# Antibody swaps against a surface-adhesin protein E-like domain

The target was a surface-adhesin protein E-like domain-containing protein from a Betaproteobacteria bacterium.

Target sequence: MKKLCALALLLTVHGAQADWVALAEQNGATFYIDLQTVTGSGELRQVWEMMDMPQPDAEGVRSVRFQMEYDCKGKRSRGLEMLAFADSMSAGKELARLGEDPEGWEDIESGSLYDKRLRAACGK

Starting antibody Fv, numbered sequentially along each chain: VH: QVQLQQSGAELVKPGASVKLSCKASGYFFQYQSMNWVRQRPEQGLEWIGWIKPSGNDIQYNEKFKGKATLTTDTSSSTAYMQLSRLTSEDSAVYFCARYHLRDQTIYWGQGTLVTVSA VL: DIVMTQSPATLSVTPGDRVSLSCRASQSIGTTLHWYQQKSHESPRLLIKYASTLISGIPSRFSGSGSGSDFTLSINSVEPEDVGVYYCQNDGNGTWTFGAGTKLELK

Predicted starting complex, target first:
């Protein structure tokens, strides 16, 4: 019974209450990262991020939560999953859920917003 | 890099049909709606409709129902618009446009000129 | 049906002028108003979204204001490269409605 309680506590920390840290704003959206969700080894890291918009877009989307994978040495990124929500901060109705972006890896320019996100996920 | 690449110019006869394409690139392209817009010579922008690439969700401007048919091929990240029963009123540049998640802005294709001439 | 009315239809300016372009919606649209620039033989380009949010990469001489039904695009010092047509657009309810445009030209 103690093992289940300890496992539930760890899952509760990661699943019940995300620790969203604001990284930047771009074009009215605020970008967040949950560093508690960082996984991976070697040069690869996976992490959950979120975009929060001050107003719903034309499709009714107010926020987007997505899992990214970063190649820390190669300075590349790709999207693994995306969830769109009707309310701020991943709240409300889930409007869409998409899997891995078929375009695959894309290079990250130094100094870009994606570079800032990569550095956060890679611990630099 | 070109975010939306449209097919080349079309010269067609009245009564024909034409199928235009718009190939998208970028993160999570499967979610965001593809919009289509007409611009006739020396005139403003007219919204035709949108289609979501991952589903059967389509919205047409009522003016273009029966004229335009929107489809997608998600395996090639391409949206299509077929224009039917063309007349000289359909001579225009046709744009695709889509919100780009990664860049937090809307991108427009370069436009496809359709000329309907006897 | 929402109608977007832009004025003036044409604005002739000298580089360095401060200009304002008007867009009026036929009913309240909150801040769901976007501004585009279209240069001759080019695709439209988004300048401002949600009335006042300047898009990254757009020069800071552009600004937007307004809410409800009255909106303004301002250029605080016009450059020769700003020549083109400016459109306002509402995309509430998932449909797009454009104004007729304001043509900005040099004297």
């Amino acid at each position: 019974m103690k093992k289940l309680c300890a496992l539930a506590l760890l899952l509760t920390v990661h699943g019940a209450q995300a620790d969203w840290v604001a990284l930047a704003e771009q074009n009215g959206a605020t970008f967040y990262i949950d560093l508690q969700t960082v996984t991976g080894s070697g040069e690869l890291r996976q992490v959950w991020e979120m975009m929060d918009m001050p107003q719903p877009d034309a499709e009714g989307v107010r926020s987007v939560r997505f899992q990214m994978e970063y190649d820390c040495k190669g300075k590349r990124s790709r999207g693994l999953e995306m969830l769109a929500f009707a309310d701020s901060m991943s709240a409300g109705k889930e409007l869409a859920r998409l899997g891995e972006d078929p375009e695959g890896w894309e290079d990250i320019e130094s100094g870009s917003l994606y570079d800032k996100r990569l550095r956060a996920a890679c611990g630099k | 890099q070109v975010q939306l690449q449209q097919s080349g110019a079309e010269l067609v006869k009245p009564g024909a049909s034409v199928k235009l394409s718009c190939k998208a690139s970028g993160y999570f392209f499967q979610y965001q709606s593809m919009n289509w817009v007409r611009q006739r010579p020396e005139q403003g922008l007219e919204w035709i409709g949108w289609i979501k690439p991952s589903g059967n969700d389509i919205q047409y401007n009522e003016k273009f129902k029966g004229k335009a048919t929107l489809t997608t091929d998600t395996s090639s990240s391409t949206a299509y618009m077929q224009l039917s029963r063309l007349t000289s009123e359909d001579s225009a540049v046709y744009f695709c446009a889509r919100y780009h998640l990664r860049d937090q802005t809307i991108y427009w294709g370069q436009g496809t000129l359709v000329t309907v001439s006897a | 049906d929402i109608v977007m009315t832009q004025s003036p239809a044409t604005l002739s300016v000298t580089p360095g002028d401060r200009v304002s372009l008007s867009c009026r919606a036929s009913q309240s649209i909150g801040t769901t108003l976007h501004w585009y620039q279209q240069k001759s033989h080019e695709s439209p380009r988004l300048l401002i979204k949600y009335a006042s949010t300047l898009i990254s990469g757009i020069p800071s001489r552009f600004s937007g204001s307004g809410s409800g039904s009255d909106f303004t695009l301002s250029i605080n010092s016009v450059e020769p490269e700003d020549v083109g047509v400016y459109y306002c657009q509402n995309d509430g309810n998932g449909t797009w409605t454009f104004g007729a445009g304001t043509k900005l030209e040099l004297k």

All structures and binding outcomes here were computed, and none was tested experimentally.

## Light-chain tyrosine 50 to glycine and glycine 94 to alanine

Predicted binding after these swaps was about the same, so the starting design stayed. Tyr50, in CDR-L2, had rested against target Gln55 and hydrogen-bonded to the Pro56 backbone, while Gly94 only grazed target Ala58. Neither replacement made steady contact, suggesting that this loop contributed little.

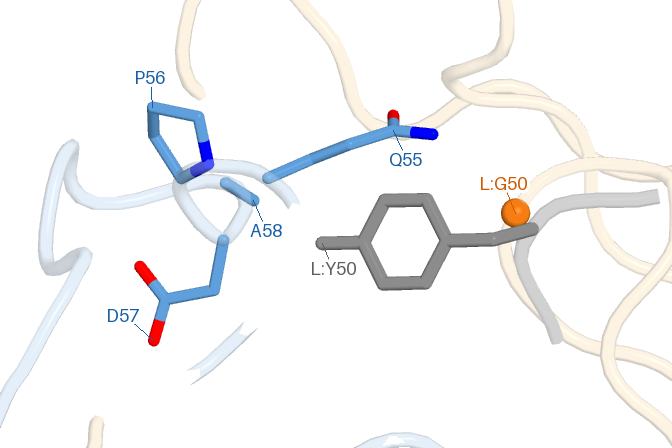
Light-chain tyrosine 50 to glycine near target Gln55 and Pro56, with the old side chain gray, the new one orange and target residues blue. The close-ups each come from a single predicted structure, whose polar contacts are dashed; the text follows the consensus of the predictions, so the two can differ.

## Heavy-chain tyrosine 31 to phenylalanine, serine 33 to proline and aspartate 103 to glutamate

Against the best design so far, this variant was predicted to bind far more weakly, with no reliable pose. Tyr31 had covered a hydrophobic target patch, Ser33 had hydrogen-bonded to target Glu59, and the Asp103 backbone to target Gln26 and Asn27. Proline cannot donate hydrogen bonds, one possible cause.

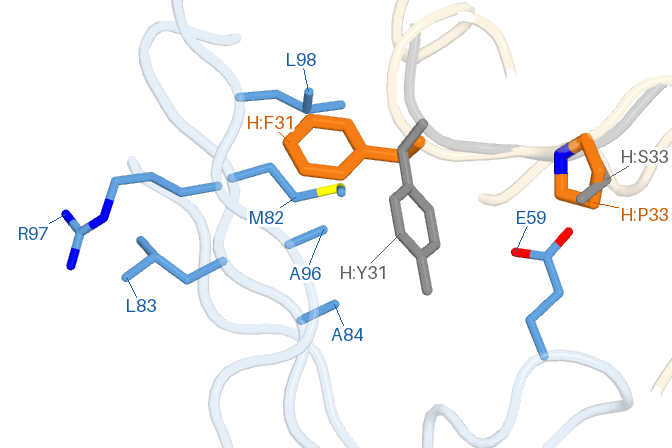
Heavy-chain tyrosine 31 to phenylalanine and serine 33 to proline, overlaid on the earlier pose near target Glu59, Met82 and Leu98.

## Heavy-chain arginine 102 to lysine; light-chain tyrosine 50 to lysine and isoleucine 55 to threonine

The complex bearing these swaps was predicted to be much looser, and its pose was uncertain. Arg102, in CDR-H3, had formed a salt bridge with target Glu106 and leaned on Tyr114, while light-chain Ile55 had touched target Asn27. Keeping a positive charge at 102 did not preserve the pose, though any of the swaps could have been responsible.

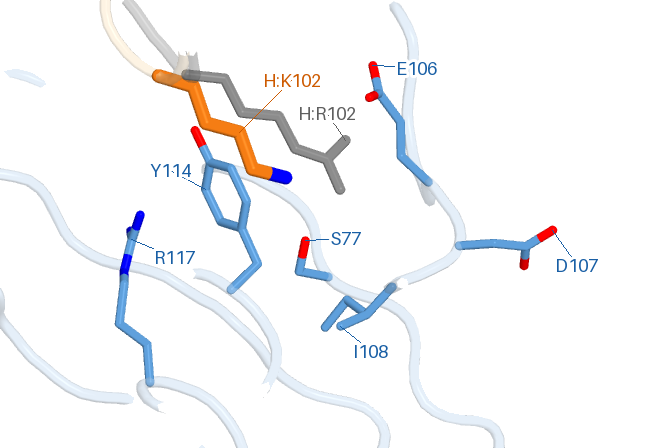
Heavy-chain arginine 102 to lysine, overlaid on the earlier pose near target Glu106 and Tyr114.

## Heavy-chain serine 54 to methionine and aspartate 103 to phenylalanine; light-chain aspartate 91 to leucine

Introduced into the best design so far, these swaps severely impaired predicted binding and left no dependable pose. Ser54 had made no steady contact and Asp91 had only brushed target Ala58. Suspicion therefore fell on position 103, where a bulky ring may have disturbed the backbone hydrogen bonds.

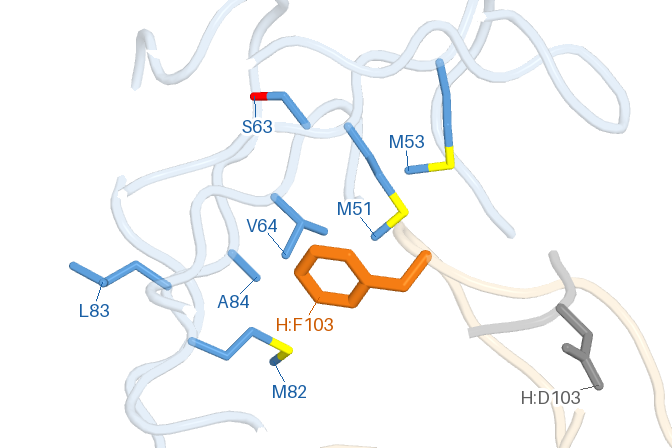
Heavy-chain aspartate 103 to phenylalanine, overlaid on the earlier pose near target Met51, Val64 and Met82.

## Heavy-chain tyrosine 31 to glutamine; light-chain asparagine 93 to aspartate

This pair was expected to weaken the complex, and no pose was trustworthy. Asn93 had lacked steady contact, but Tyr31, in CDR-H1, had covered target Val61, Met82, Ala84, Ala96 and Leu98. A polar amide probably suited that greasy surface poorly.

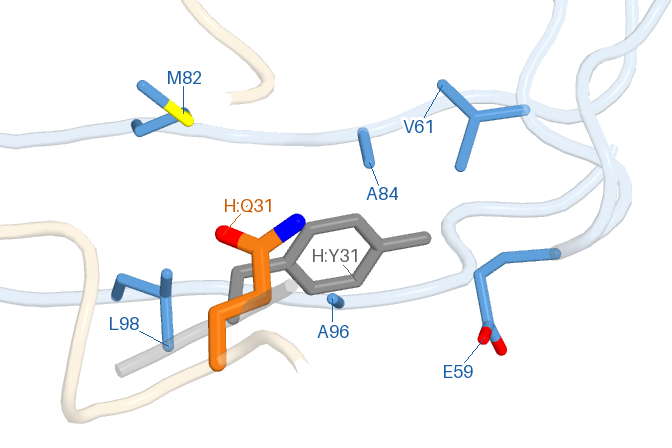
Heavy-chain tyrosine 31 to glutamine near target Met82, Ala96 and Leu98.

## Heavy-chain serine 54 to tyrosine and arginine 102 to phenylalanine

These swaps brought a large predicted improvement, and both were carried forward. Tyr54, in CDR-H2, reached target Ala96 and Leu98, where serine had made no steady contact. Phe102 gave up the salt bridge to target Glu106 and nestled among target Phe31, Phe66, Met68 and Tyr114. Burying more nonpolar surface likely outweighed the lost charge pair, although the two rings' contributions could not be separated.

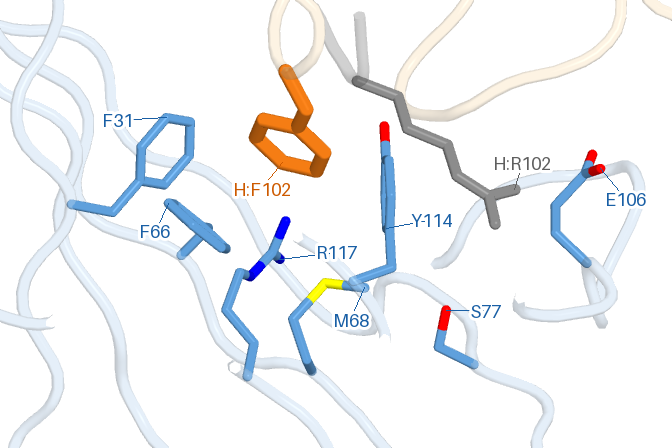
Heavy-chain arginine 102 to phenylalanine near target Phe31, Phe66, Met68, Glu106 and Tyr114.

## Heavy-chain phenylalanine 102 to isoleucine; light-chain isoleucine 55 to leucine

Binding after these swaps was predicted to be essentially unchanged, and neither was kept. Ile102 retained target Phe66 and reached Val64 but lost the ring's other partners. Leu55 touched target Asn27 as isoleucine had. Hydrophobic character at 102 apparently mattered more than aromaticity.

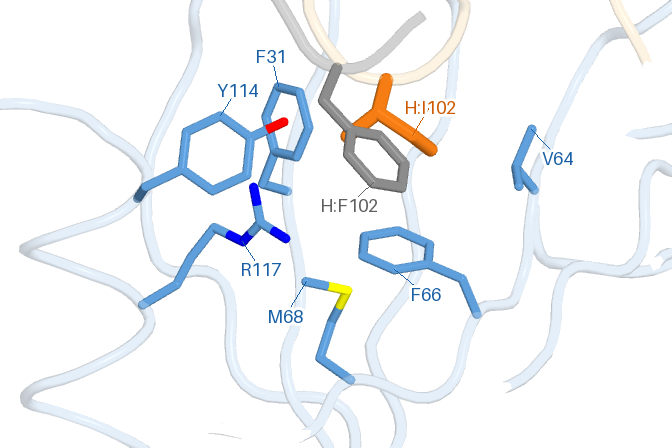
Heavy-chain phenylalanine 102 to isoleucine near target Phe31, Val64 and Phe66.

## Heavy-chain serine 33 to tyrosine and aspartate 103 to leucine

Compared with the best design so far, this variant had far weaker predicted binding and could not be placed reliably. Ser33 had hydrogen-bonded to target Glu59, and Asp103 now also had a hydrogen bond to target Tyr114. Leucine's side chain cannot form such bonds, and tyrosine may have crowded position 33.

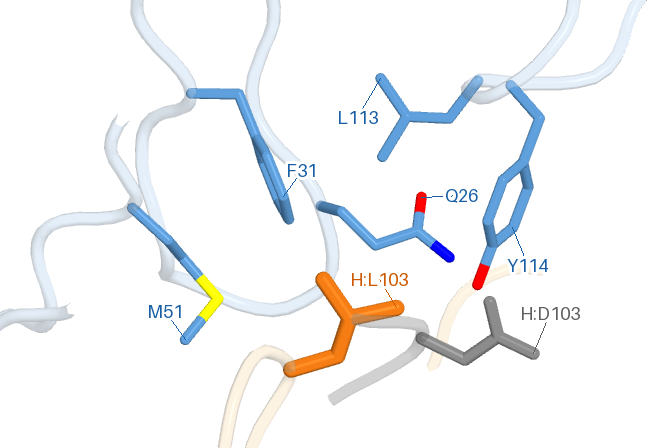
Heavy-chain aspartate 103 to leucine, overlaid on the earlier pose near target Gln26 and Tyr114.

## Heavy-chain glycine 26 to glutamate and aspartate 103 to serine

The resulting complex was predicted to be looser. Glu26 lost glycine's backbone hydrogen bond to target Glu106, perhaps through repulsion between the acids. Ser103 kept the backbone bond to target Asn27 but lost Gln26 and Tyr114, so both swaps removed contacts.

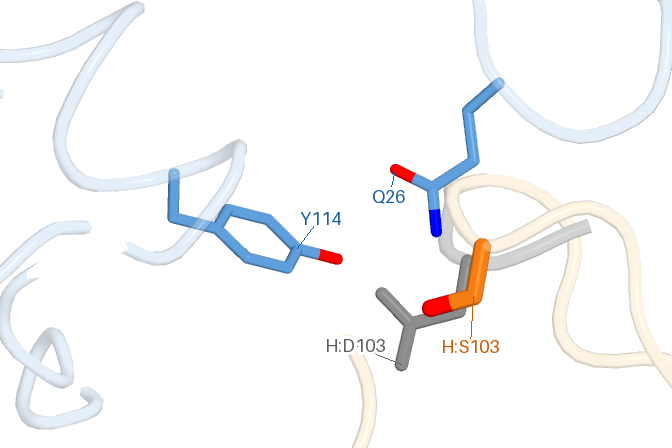
Heavy-chain aspartate 103 to serine near target Gln26 and Tyr114.

## Heavy-chain tyrosine 31 to glutamate and glutamine 104 to asparagine

Placed in the best design so far, these swaps sharply reduced predicted binding, leaving the pose unresolved. Glutamate put a charge where tyrosine had covered hydrophobic residues, which was probably costly. Gln104 had lain against target Ala29, Met51 and Met53, which the shorter asparagine may have struggled to reach.

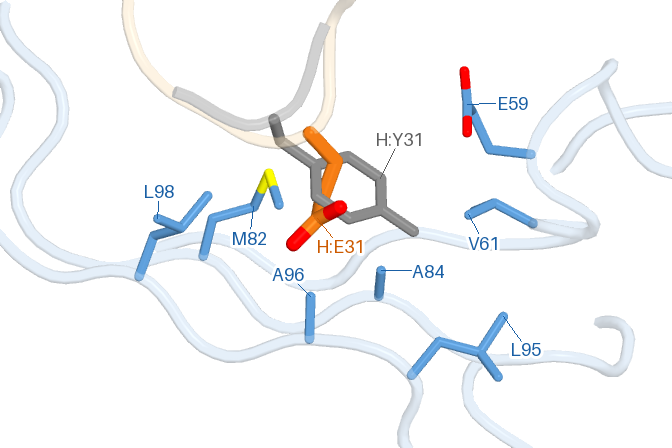
Heavy-chain tyrosine 31 to glutamate, overlaid on the earlier pose near target Met82, Ala84 and Leu98.

## Heavy-chain phenylalanine 29 to lysine and tyrosine 31 to phenylalanine; light-chain threonine 53 to isoleucine

This trio was expected to strengthen the complex, and all three swaps were carried forward. Lys29 made a backbone hydrogen bond to target Asp101, which phenylalanine had only grazed. Heavy-chain Phe31 kept tyrosine's hydrophobic partners and regained target Val61, while Ile53 touched target Asn27 as threonine had. Heavy-chain Phe102 also shifted toward target Val64 and Met82.

No single swap could be credited. Still, phenylalanine was tolerated at 31, suggesting that its earlier poor showing came from the accompanying swaps at 33 or 103.

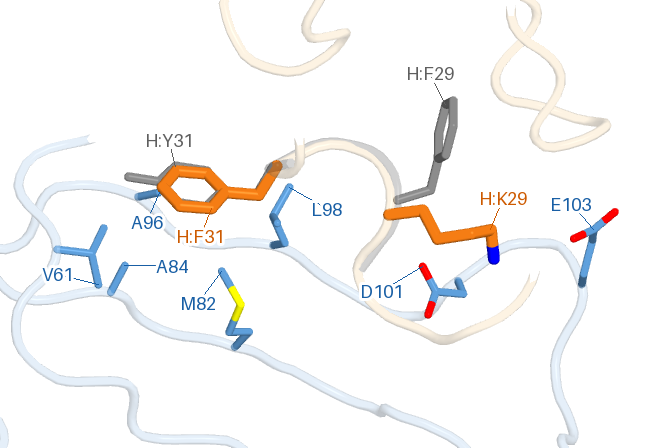
Heavy-chain tyrosine 31 to phenylalanine and phenylalanine 29 to lysine near target Val61, Met82, Leu98 and Asp101.

## Light-chain isoleucine 55 to tyrosine and serine 56 to glutamate

These swaps marked a large predicted regression from the best design so far. Both positions kept their contacts with target Asn27, so local contacts did not explain it. Farther away, heavy-chain Phe28 and Lys29 lost their backbone hydrogen bonds to target Asp101, possibly reflecting a shifted pose.

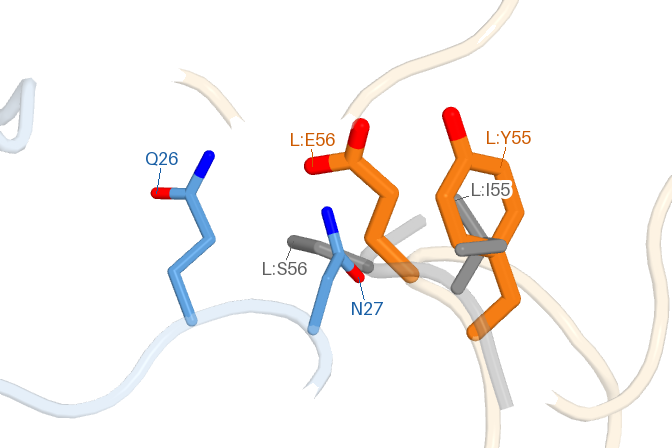
Light-chain serine 56 to glutamate and isoleucine 55 to tyrosine near target Gln26 and Asn27.

## Heavy-chain tyrosine 27 to serine; light-chain serine 56 to lysine

Predicted binding after this pair stayed about level, and neither swap was kept. Ser27 gave up tyrosine's packing against target Met68 and Tyr114. Lys56 retained the backbone bond to target Asn27 and added packing and a hydrogen bond with Gln26. The gain may have offset the loss.

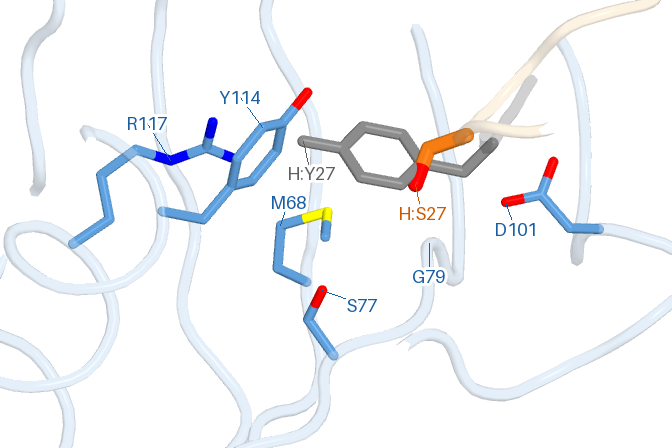
Heavy-chain tyrosine 27 to serine near target Met68 and Tyr114.

## Heavy-chain aspartate 103 to threonine; light-chain tyrosine 50 to phenylalanine

Set against the best design so far, this variant was predicted to bind much more weakly. Phe50 still rested on target Gln55. Thr103 kept both backbone bonds but lost target Tyr114, and the salt bridge between heavy-chain Lys23 and target Glu103 disappeared. Since glycine had been tolerated at light-chain 50, losing aspartate was the likelier cause.

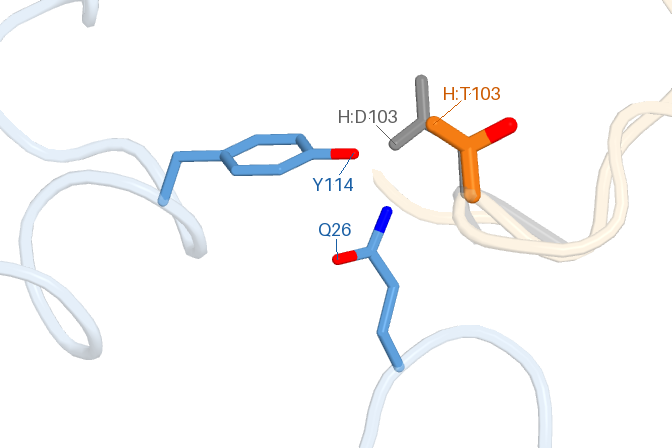
Heavy-chain aspartate 103 to threonine near target Gln26 and Tyr114.

## Heavy-chain phenylalanine 28 to asparagine and phenylalanine 31 to tryptophan

The complex with these swaps was predicted to be about as tight as before, and they were not kept. Asn28 abandoned broad packing on target Phe66, Gly79 through Met82, and Leu98. Trp31 held target Val61, Met82 and Leu98, exchanging Ala84 and Ala96 for Glu59. The contacts did not explain why so much lost packing cost so little.

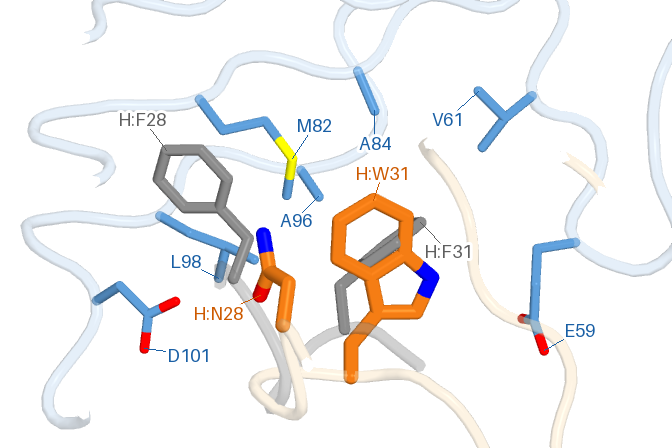
Heavy-chain phenylalanine 28 to asparagine and phenylalanine 31 to tryptophan near target Glu59, Met82, Leu98 and Asp101.

## What the predictions favored

The best design overall carried heavy-chain Lys29, Phe31, Tyr54 and Phe102 with light-chain Ile53. It was predicted to bind far better than the starting design, with a confidently modelled interface.

Final sequence: VH: QVQLQQSGAELVKPGASVKLSCKASGYFKQFQSMNWVRQRPEQGLEWIGWIKPYGNDIQYNEKFKGKATLTTDTSSSTAYMQLSRLTSEDSAVYFCARYHLFDQTIYWGQGTLVTVSA VL: DIVMTQSPATLSVTPGDRVSLSCRASQSIGTTLHWYQQKSHESPRLLIKYASILISGIPSRFSGSGSGSDFTLSINSVEPEDVGVYYCQNDGNGTWTFGAGTKLELK

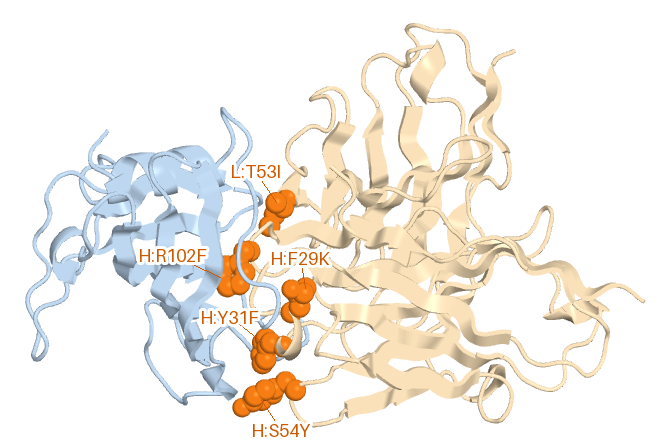
The final complex, with the target pale blue, the antibody pale orange and side chains differing from the start as orange spheres.

The predictions favored hydrophobic coverage of the target's strands: an aromatic residue at heavy-chain 31 over Met82 and Leu98, tyrosine at 54 against Ala96 and Leu98, and phenylalanine or isoleucine at 102 against Val64 and Phe66. Heavy-chain Tyr27 and Phe28 added packing but appeared replaceable alongside other swaps.

Polar contacts surrounded this core. Heavy-chain Asp103 and Gln104 and the light-chain CDR-L2 region held target Asn27, while the CDR-H1 backbone bonded to target Asp101 and Glu106. Heavy-chain Lys23 and Lys52 paired with target Glu103 and Glu59.

Every design that replaced heavy-chain Asp103 fared worse, although each carried other swaps too. With the same caveat, the predictions disfavored glutamine or glutamate at heavy-chain 31, proline or tyrosine at 33, glutamate at 26, asparagine at 104, and light-chain Tyr55 paired with Glu56.